# Designing a minibinder for a bacterial YchJ-like middle NTF2-like domain-containing protein

Target sequence: MTDAICPCRVLDTDKRDYADCCKPYLEEGKAPPTAEALMRSRYTAFVQGDIDYLENTLAPGTRDDFDKKAITHWAKQSEWLGLELLSTEEGREGDDSGYVEFIAHFSHEGERYAHRERSLFRKSDGRWFFQEEANRKSQPIVKGAQPGRNDPCPCGSGKKYKKCCGAAA

Starting binder: QRRRRLRRVFAEAAARRGDEVLGLAAERRPDVIPVFRAARDEDGDPNEAGLRRFSSDQLDAAQRYARRNFPFAYDIALARLRRQ

Here is the predicted structure of the unmutated complex.
Amino acid sequence: MTDAICPCRVLDTDKRDYADCCKPYLEEGKAPPTAEALMRSRYTAFVQGDIDYLENTLAPGTRDDFDKKAITHWAKQSEWLGLELLSTEEGREGDDSGYVEFIAHFSHEGERYAHRERSLFRKSDGRWFFQEEANRKSQPIVKGAQPGRNDPCPCGSGKKYKKCCGAAA
Amino acid sequence: QRRRRLRRVFAEAAARRGDEVLGLAAERRPDVIPVFRAARDEDGDPNEAGLRRFSSDQLDAAQRYARRNFPFAYDIALARLRRQ
């Protein structure tokens, strides 16, 4: 429905309709004028299952890993709940590169998740492309699993961890 | 080790996609098949230890394929590991 709020705007204060937001880029062949506009159109393409658009907006030379069948299958298994724009750095109409930081909200198998990403976009021949994830700083490393309480103790005793080395702790 | 933690997160992300990935990737990316197969054990559970035999380049290739084609699977994997 062309008069519905654009999927990329559901969480925005600017609840622009699809026809005035992403439709020109997804259906009419118009080039997104900024990195943000490209990012929003790629999010909406995910929501709509427009896999060709996702492939064609990847920077040239970065498409070798793209597997259309695999991503189509994955997209059908997720529900997209909204997009939050956090910041932009460059990426205006006159720029050649830019960063967009965002949170994509989704659900998968009944559970809700959030994906935060800072992405680099580059302009080539007058069109913006997604280049890569470009997070500025490493996130704290998630701690690895320790032996479970009922796992065999790593010392080789044959006892459960909780009854051997884990008991001393 | 940093590599051990990366293997654990990848194994968690990849285990749910094991048979699907193997079927889909075999035609286009046979190089990643052994890594995805090793990411889970015979019961389909994540198998971090099985990934130790692969080089950093092999693991990176499989991770790039997964990130490109199963977007945000790592967010699901991280959430599961935090619930332990």

All structures and effects on binding described here come from computation, with no experimental measurement.

## The loop after helix 4 and outlying positions

The first design makes the replacements R5->H + A25->L + P71->S in the starting binder, our initial reference, and predicted affinity decreases sharply. In the reference, binder P71 nestles against target F46, I71 and W74, with a backbone hydrogen bond to W74. Binder A25 only grazes target D67, and R5 has no lasting contact. The new design cannot be placed reliably on the target. Trading a rigid, nonpolar proline for serine is a plausible cause, but the three effects cannot be separated.

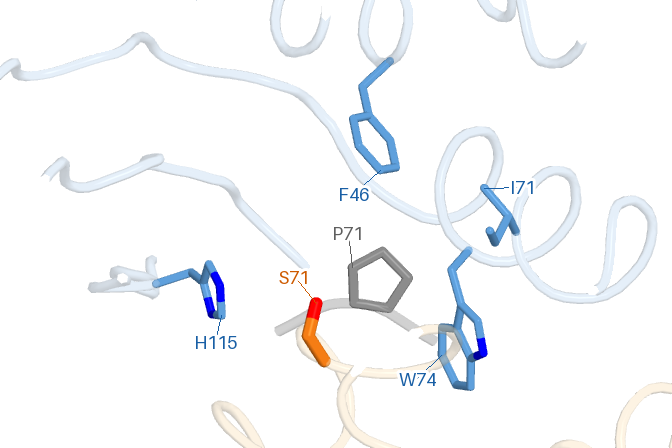
Binder P71->S near target F46, I71 and W74, with the old side chain gray, the new one orange and target residues blue. Each close-up shows one of several predicted models, with close polar atoms joined by dashes; the discussion ignores those that don't recur across predictions.

With F72->Y, predicted affinity is essentially unchanged. Both rings lie against target W80, A104, F106 and H115, and elsewhere binder R28 picks up contact with target D67. This largely aromatic pocket seems to accept the added hydroxyl without rewarding it. The reference stays.

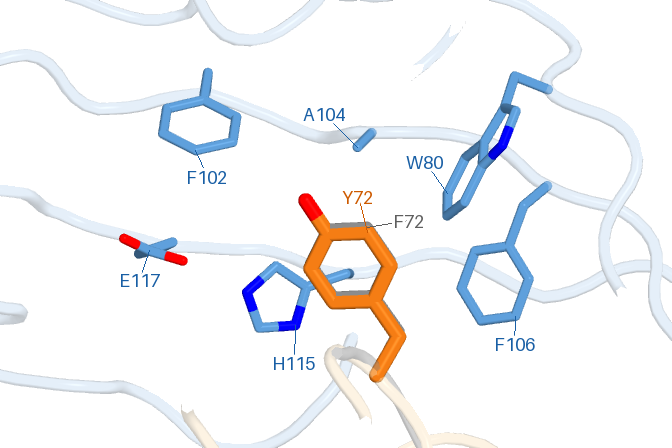
Binder F72->Y among target W80, A104, F106 and H115.

R8->F, in helix 1, leaves the design about as likely to bind, by the model. Neither side chain keeps hold of the target, so the ring adds nothing to the interface. The salt bridge from binder R64 to target D65 drops out at little apparent cost, and the replacement is not kept.

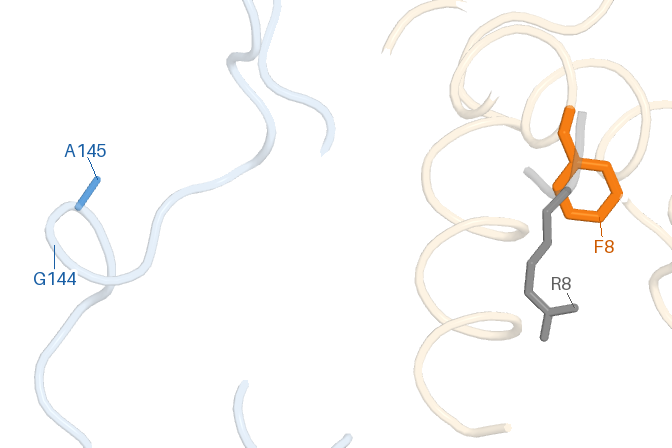
Binder R8->F with target G144 and A145.

## Helices 4 and 5 and the chain's end

Replacing Y65->F makes the design less likely to bind, by the model. Binder Y65, in helix 4, rests against target D67 and hydrogen-bonds to it, whereas the phenylalanine version has no dependable binding arrangement. Only the hydroxyl has been removed, which suggests that its bond to the aspartate helps position the binder.

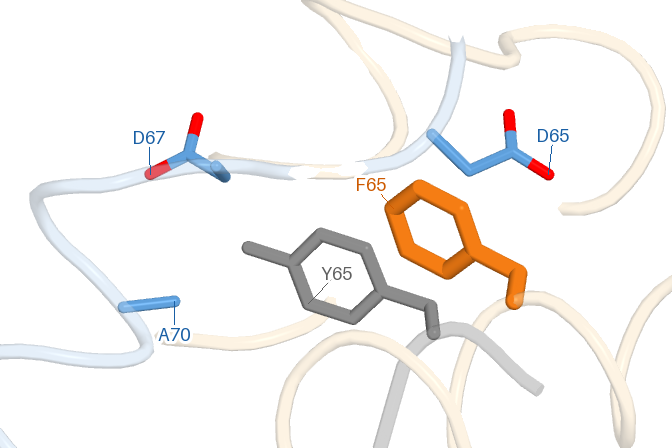
Binder Y65->F beside target D65, D67 and A70.

At the C-terminus, Q84->R makes no real difference to predicted affinity. Neither residue engages the target consistently, so the added charge has no regular partner. The backbone hydrogen bond from binder P71 to target W74 disappears, and the reference is retained.

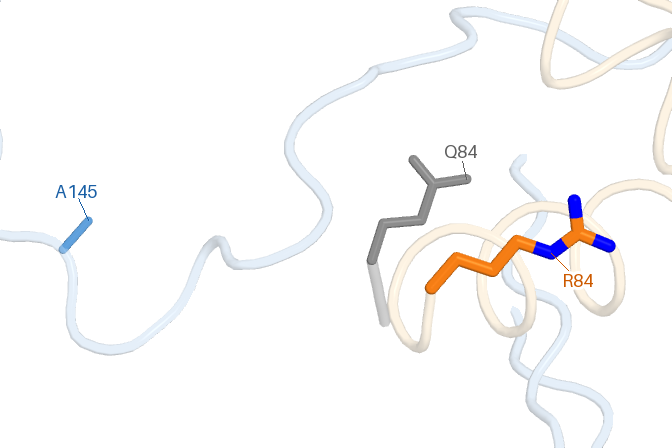
Binder Q84->R with target A145.

For L78->F, in helix 5, the decrease in predicted affinity is large. Binder L78 has no persistent contact with the target, yet the model finds no convincing complex with phenylalanine there. The contacts do not explain this, though the bulkier ring might disturb the binder's own fold.

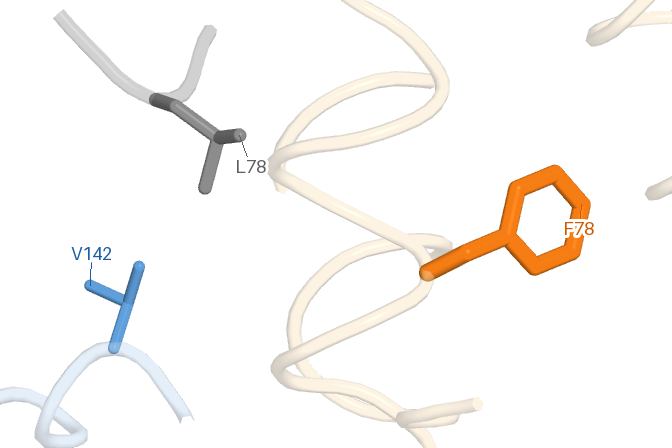
Binder L78->F, overlaid on the reference pose, with target V142.

The design carrying Y65->R + R68->I + Q84->W is far less likely to bind, by the model. Its position on the target is uncertain. In the reference, binder Y65 bonds to target D67, while binder R68 stretches along target L58, D65 and F66 and hydrogen-bonds to the backbone of T62. Isoleucine has neither that reach nor a side-chain donor. Either helix 4 replacement could be responsible, and an effect at the previously uninvolved position 84 cannot be excluded.

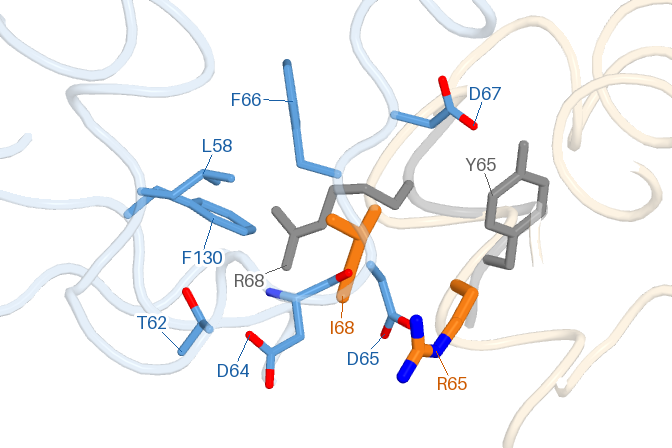
Binder Y65->R + R68->I, overlaid on the reference pose, near target L58, T62, D65, F66 and D67.

Predicted affinity decreases steeply with R16->Q + Q63->L + F72->A. No well-defined complex emerges. Binder R16 and Q63 have no regular partners in the reference, but F72 occupies the pocket formed by target W80, A104, F106 and H115. Alanine would leave much of that space empty, making it the leading suspect, although it is not tested alone. The starting binder remains the reference.

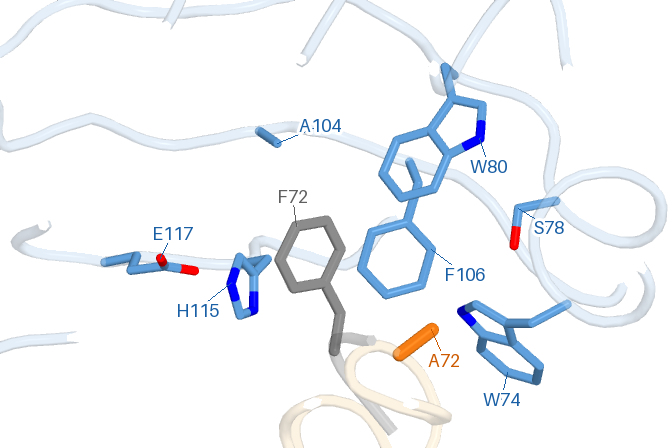
Binder F72->A among target W80, A104, F106 and H115.

## Around target W74

With R17->Y + F72->Y + A73->V, the design is more likely to bind, by the model. Binder R17, in helix 1, lay against target W74 and hydrogen-bonded to Q77. Tyrosine keeps the W74 contact and instead meets target H108, both touching it and forming a hydrogen bond. Binder V73 settles against target W74, which alanine only brushed, and Y72 occupies the same pocket as F72.

Because F72->Y is neutral alone, the gain may come from fuller nonpolar cover of the tryptophan and the new histidine contact, but no single replacement can be credited. All three pass into the new reference.

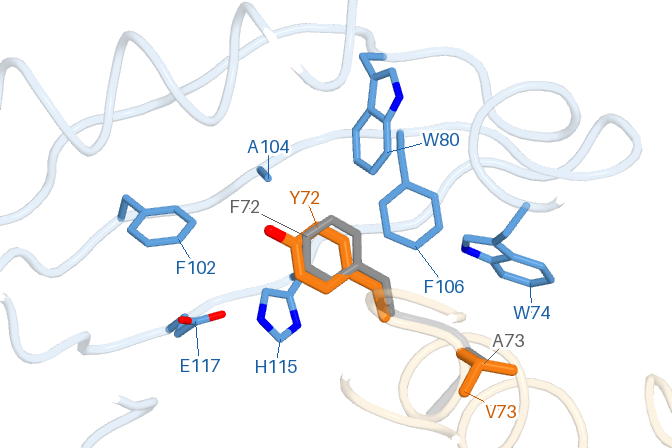
Binder F72->Y + A73->V near target W74, W80, A104, F106 and H115.

F70->W leaves predicted affinity about where it is. In the binder's loop, F70 touches target A70 and W74, whereas tryptophan touches only W74. Binder R80 gains a salt bridge to target E109, but binder Y17 lets go of target H108, and binder E20 loses its hydrogen bond to target H73. The larger ring appears to shuffle contacts without net benefit, so F70 stays.

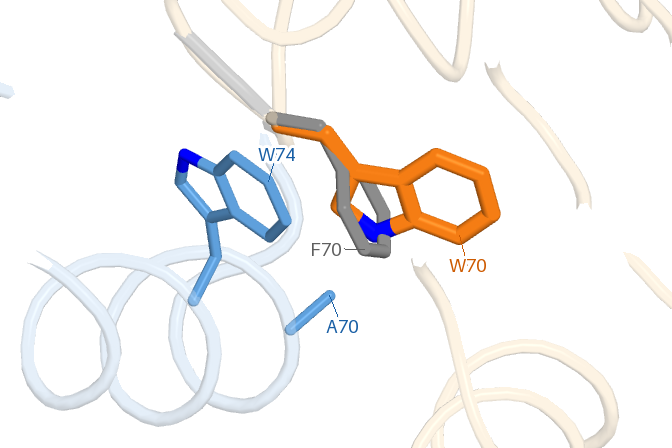
Binder F70->W beside target A70 and W74.

## Along the target's D64–H73 stretch

On its own, Y65->R decreases predicted affinity. Arginine might seem a natural partner for this acidic loop, but it only leans against target D65, and the tyrosine's contact and hydrogen bond with target D67 are gone. Binder R67 gains contact with target E133, while helix 1 loosens: binder E20, L24 and E27 lose interactions with target Q77, A70 and K69, respectively. Together with Y65->F, this suggests that the site wants a hydroxyl held in place by a ring. The reference keeps Y65.

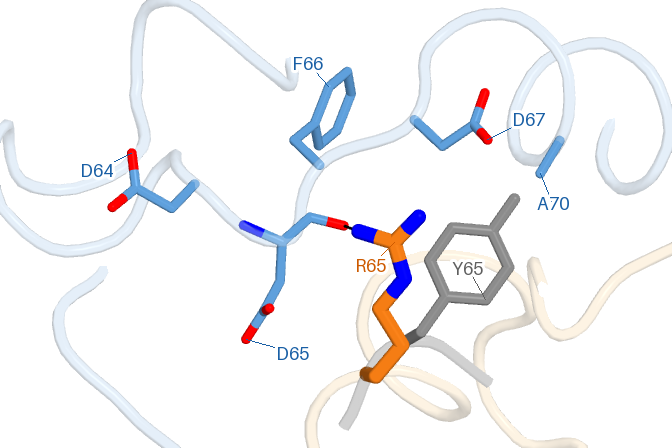
Binder Y65->R near target D65, F66 and D67.

Predicted affinity increases with L24->F. In the current reference, this helix 1 leucine touches target A70 and H73. Phenylalanine keeps both and extends to K69, probably because its broad face covers more of the target helix, including the lysine's hydrocarbon stem.

Binder R28 also gains a hydrogen bond to the backbone of target D64. Binder R68 forms a salt bridge with target D65 as R29 and R64 lose theirs, and binder Y17 sits less closely against target H108. This design becomes the reference.

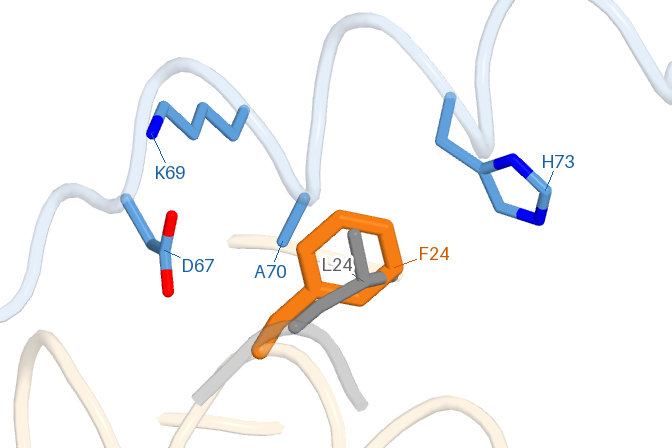
Binder L24->F beside target K69, A70 and H73.

The replacement A66->L, in helix 4, yields a design that is more likely to bind, by the model. Neither residue has a sustained contact with the target, so any explanation is indirect. Binder R64 regains its salt bridge to target D65 and binder N69 gains contact with target A70, while binder E20 loses its hydrogen bond to target Q77. Leucine may fill space within the binder and steady this helix. It is carried forward.

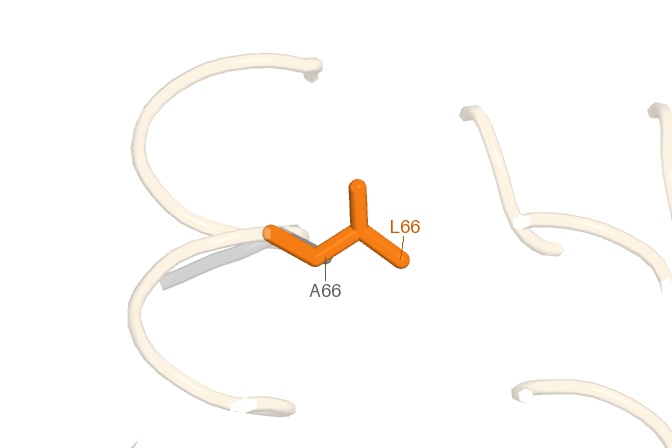
Binder A66->L, with no target residue close enough to be drawn.

After R64->K, predicted affinity holds roughly level. Lysine still touches target D65 but lacks the arginine's salt bridge, and binder N69 loses contact with target A70. That bridge has come and gone in other designs, so it is probably a minor contributor. The reference keeps R64.

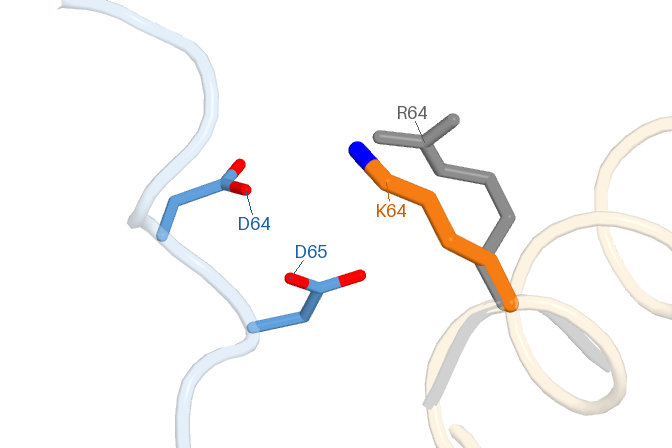
Binder R64->K near target D64 and D65.

N69->F brings a large decrease in predicted affinity. Binder N69, at the end of helix 4, hydrogen-bonds to the backbone of target D65 and D67 and touches F66, D67 and A70. Phenylalanine lies against target D65, F66 and D67, but its ring cannot make those bonds.

Elsewhere, binder Y17 loses its hydrogen bond to target H108, binder R64 its bridge to target D65, and binder R68 its contact with target L58. New contacts from binder E20 to target W74 and from binder D75 to target F106 do not compensate. A small amide seems better suited to this exposed backbone, and N69 stays.

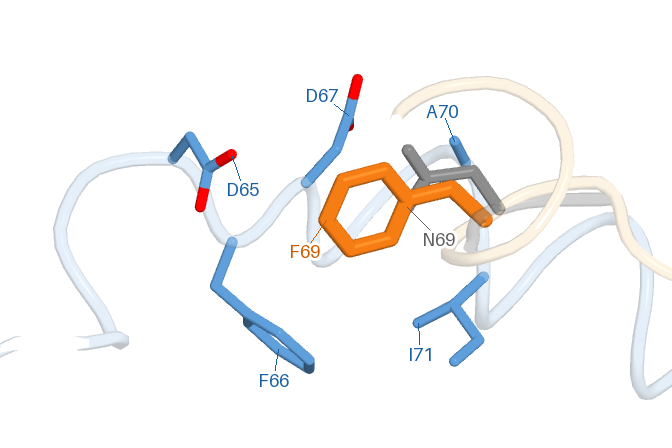
Binder N69->F, with the old binder overlaid on the new pose, near target D65, F66, D67 and A70.

## What the target asks of a binder

The best design overall carries R17->Y + L24->F + A66->L + F72->Y + A73->V. Its interface is modelled with confidence, and its predicted affinity is far above that of the starting binder.

Final binder: QRRRRLRRVFAEAAARYGDEVLGFAAERRPDVIPVFRAARDEDGDPNEAGLRRFSSDQLDAAQRYLRRNFPYVYDIALARLRRQ

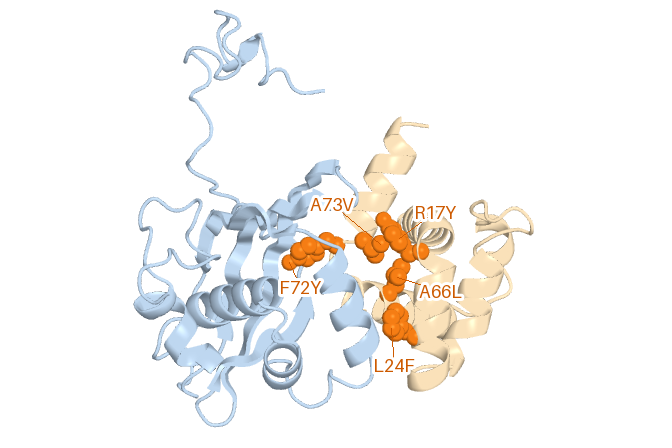
The whole final complex, with the target pale blue, the binder pale orange and side chains that differ from the start as orange spheres.

The predictions favor nonpolar and aromatic cover around target W74, supplied by binder Y17, F70, P71, V73 and I76. They accept either phenylalanine or tyrosine at binder position 72, in the pocket lined by target W80 and F106. At binder position 24, they prefer phenylalanine to leucine against target K69, A70 and H73.

Along the target's acidic loop, the predictions favor well-placed hydrogen bonds: binder Y65 to target D67, and binder N69 to the backbone of target D65 and D67. Binder R68 reaches the backbone of target T62, though its value is not tested separately. Peripheral salt bridges appear more negotiable.

The replacements to avoid, by the model, are those that remove the hydroxyl at binder position 65 or put phenylalanine at 69. Shrinking position 72 and replacing P71 also look risky, on evidence from combined replacements only. Binder positions without direct contact deserve attention too, since the predictions favor leucine over alanine at 66 and strongly disfavor phenylalanine at 78.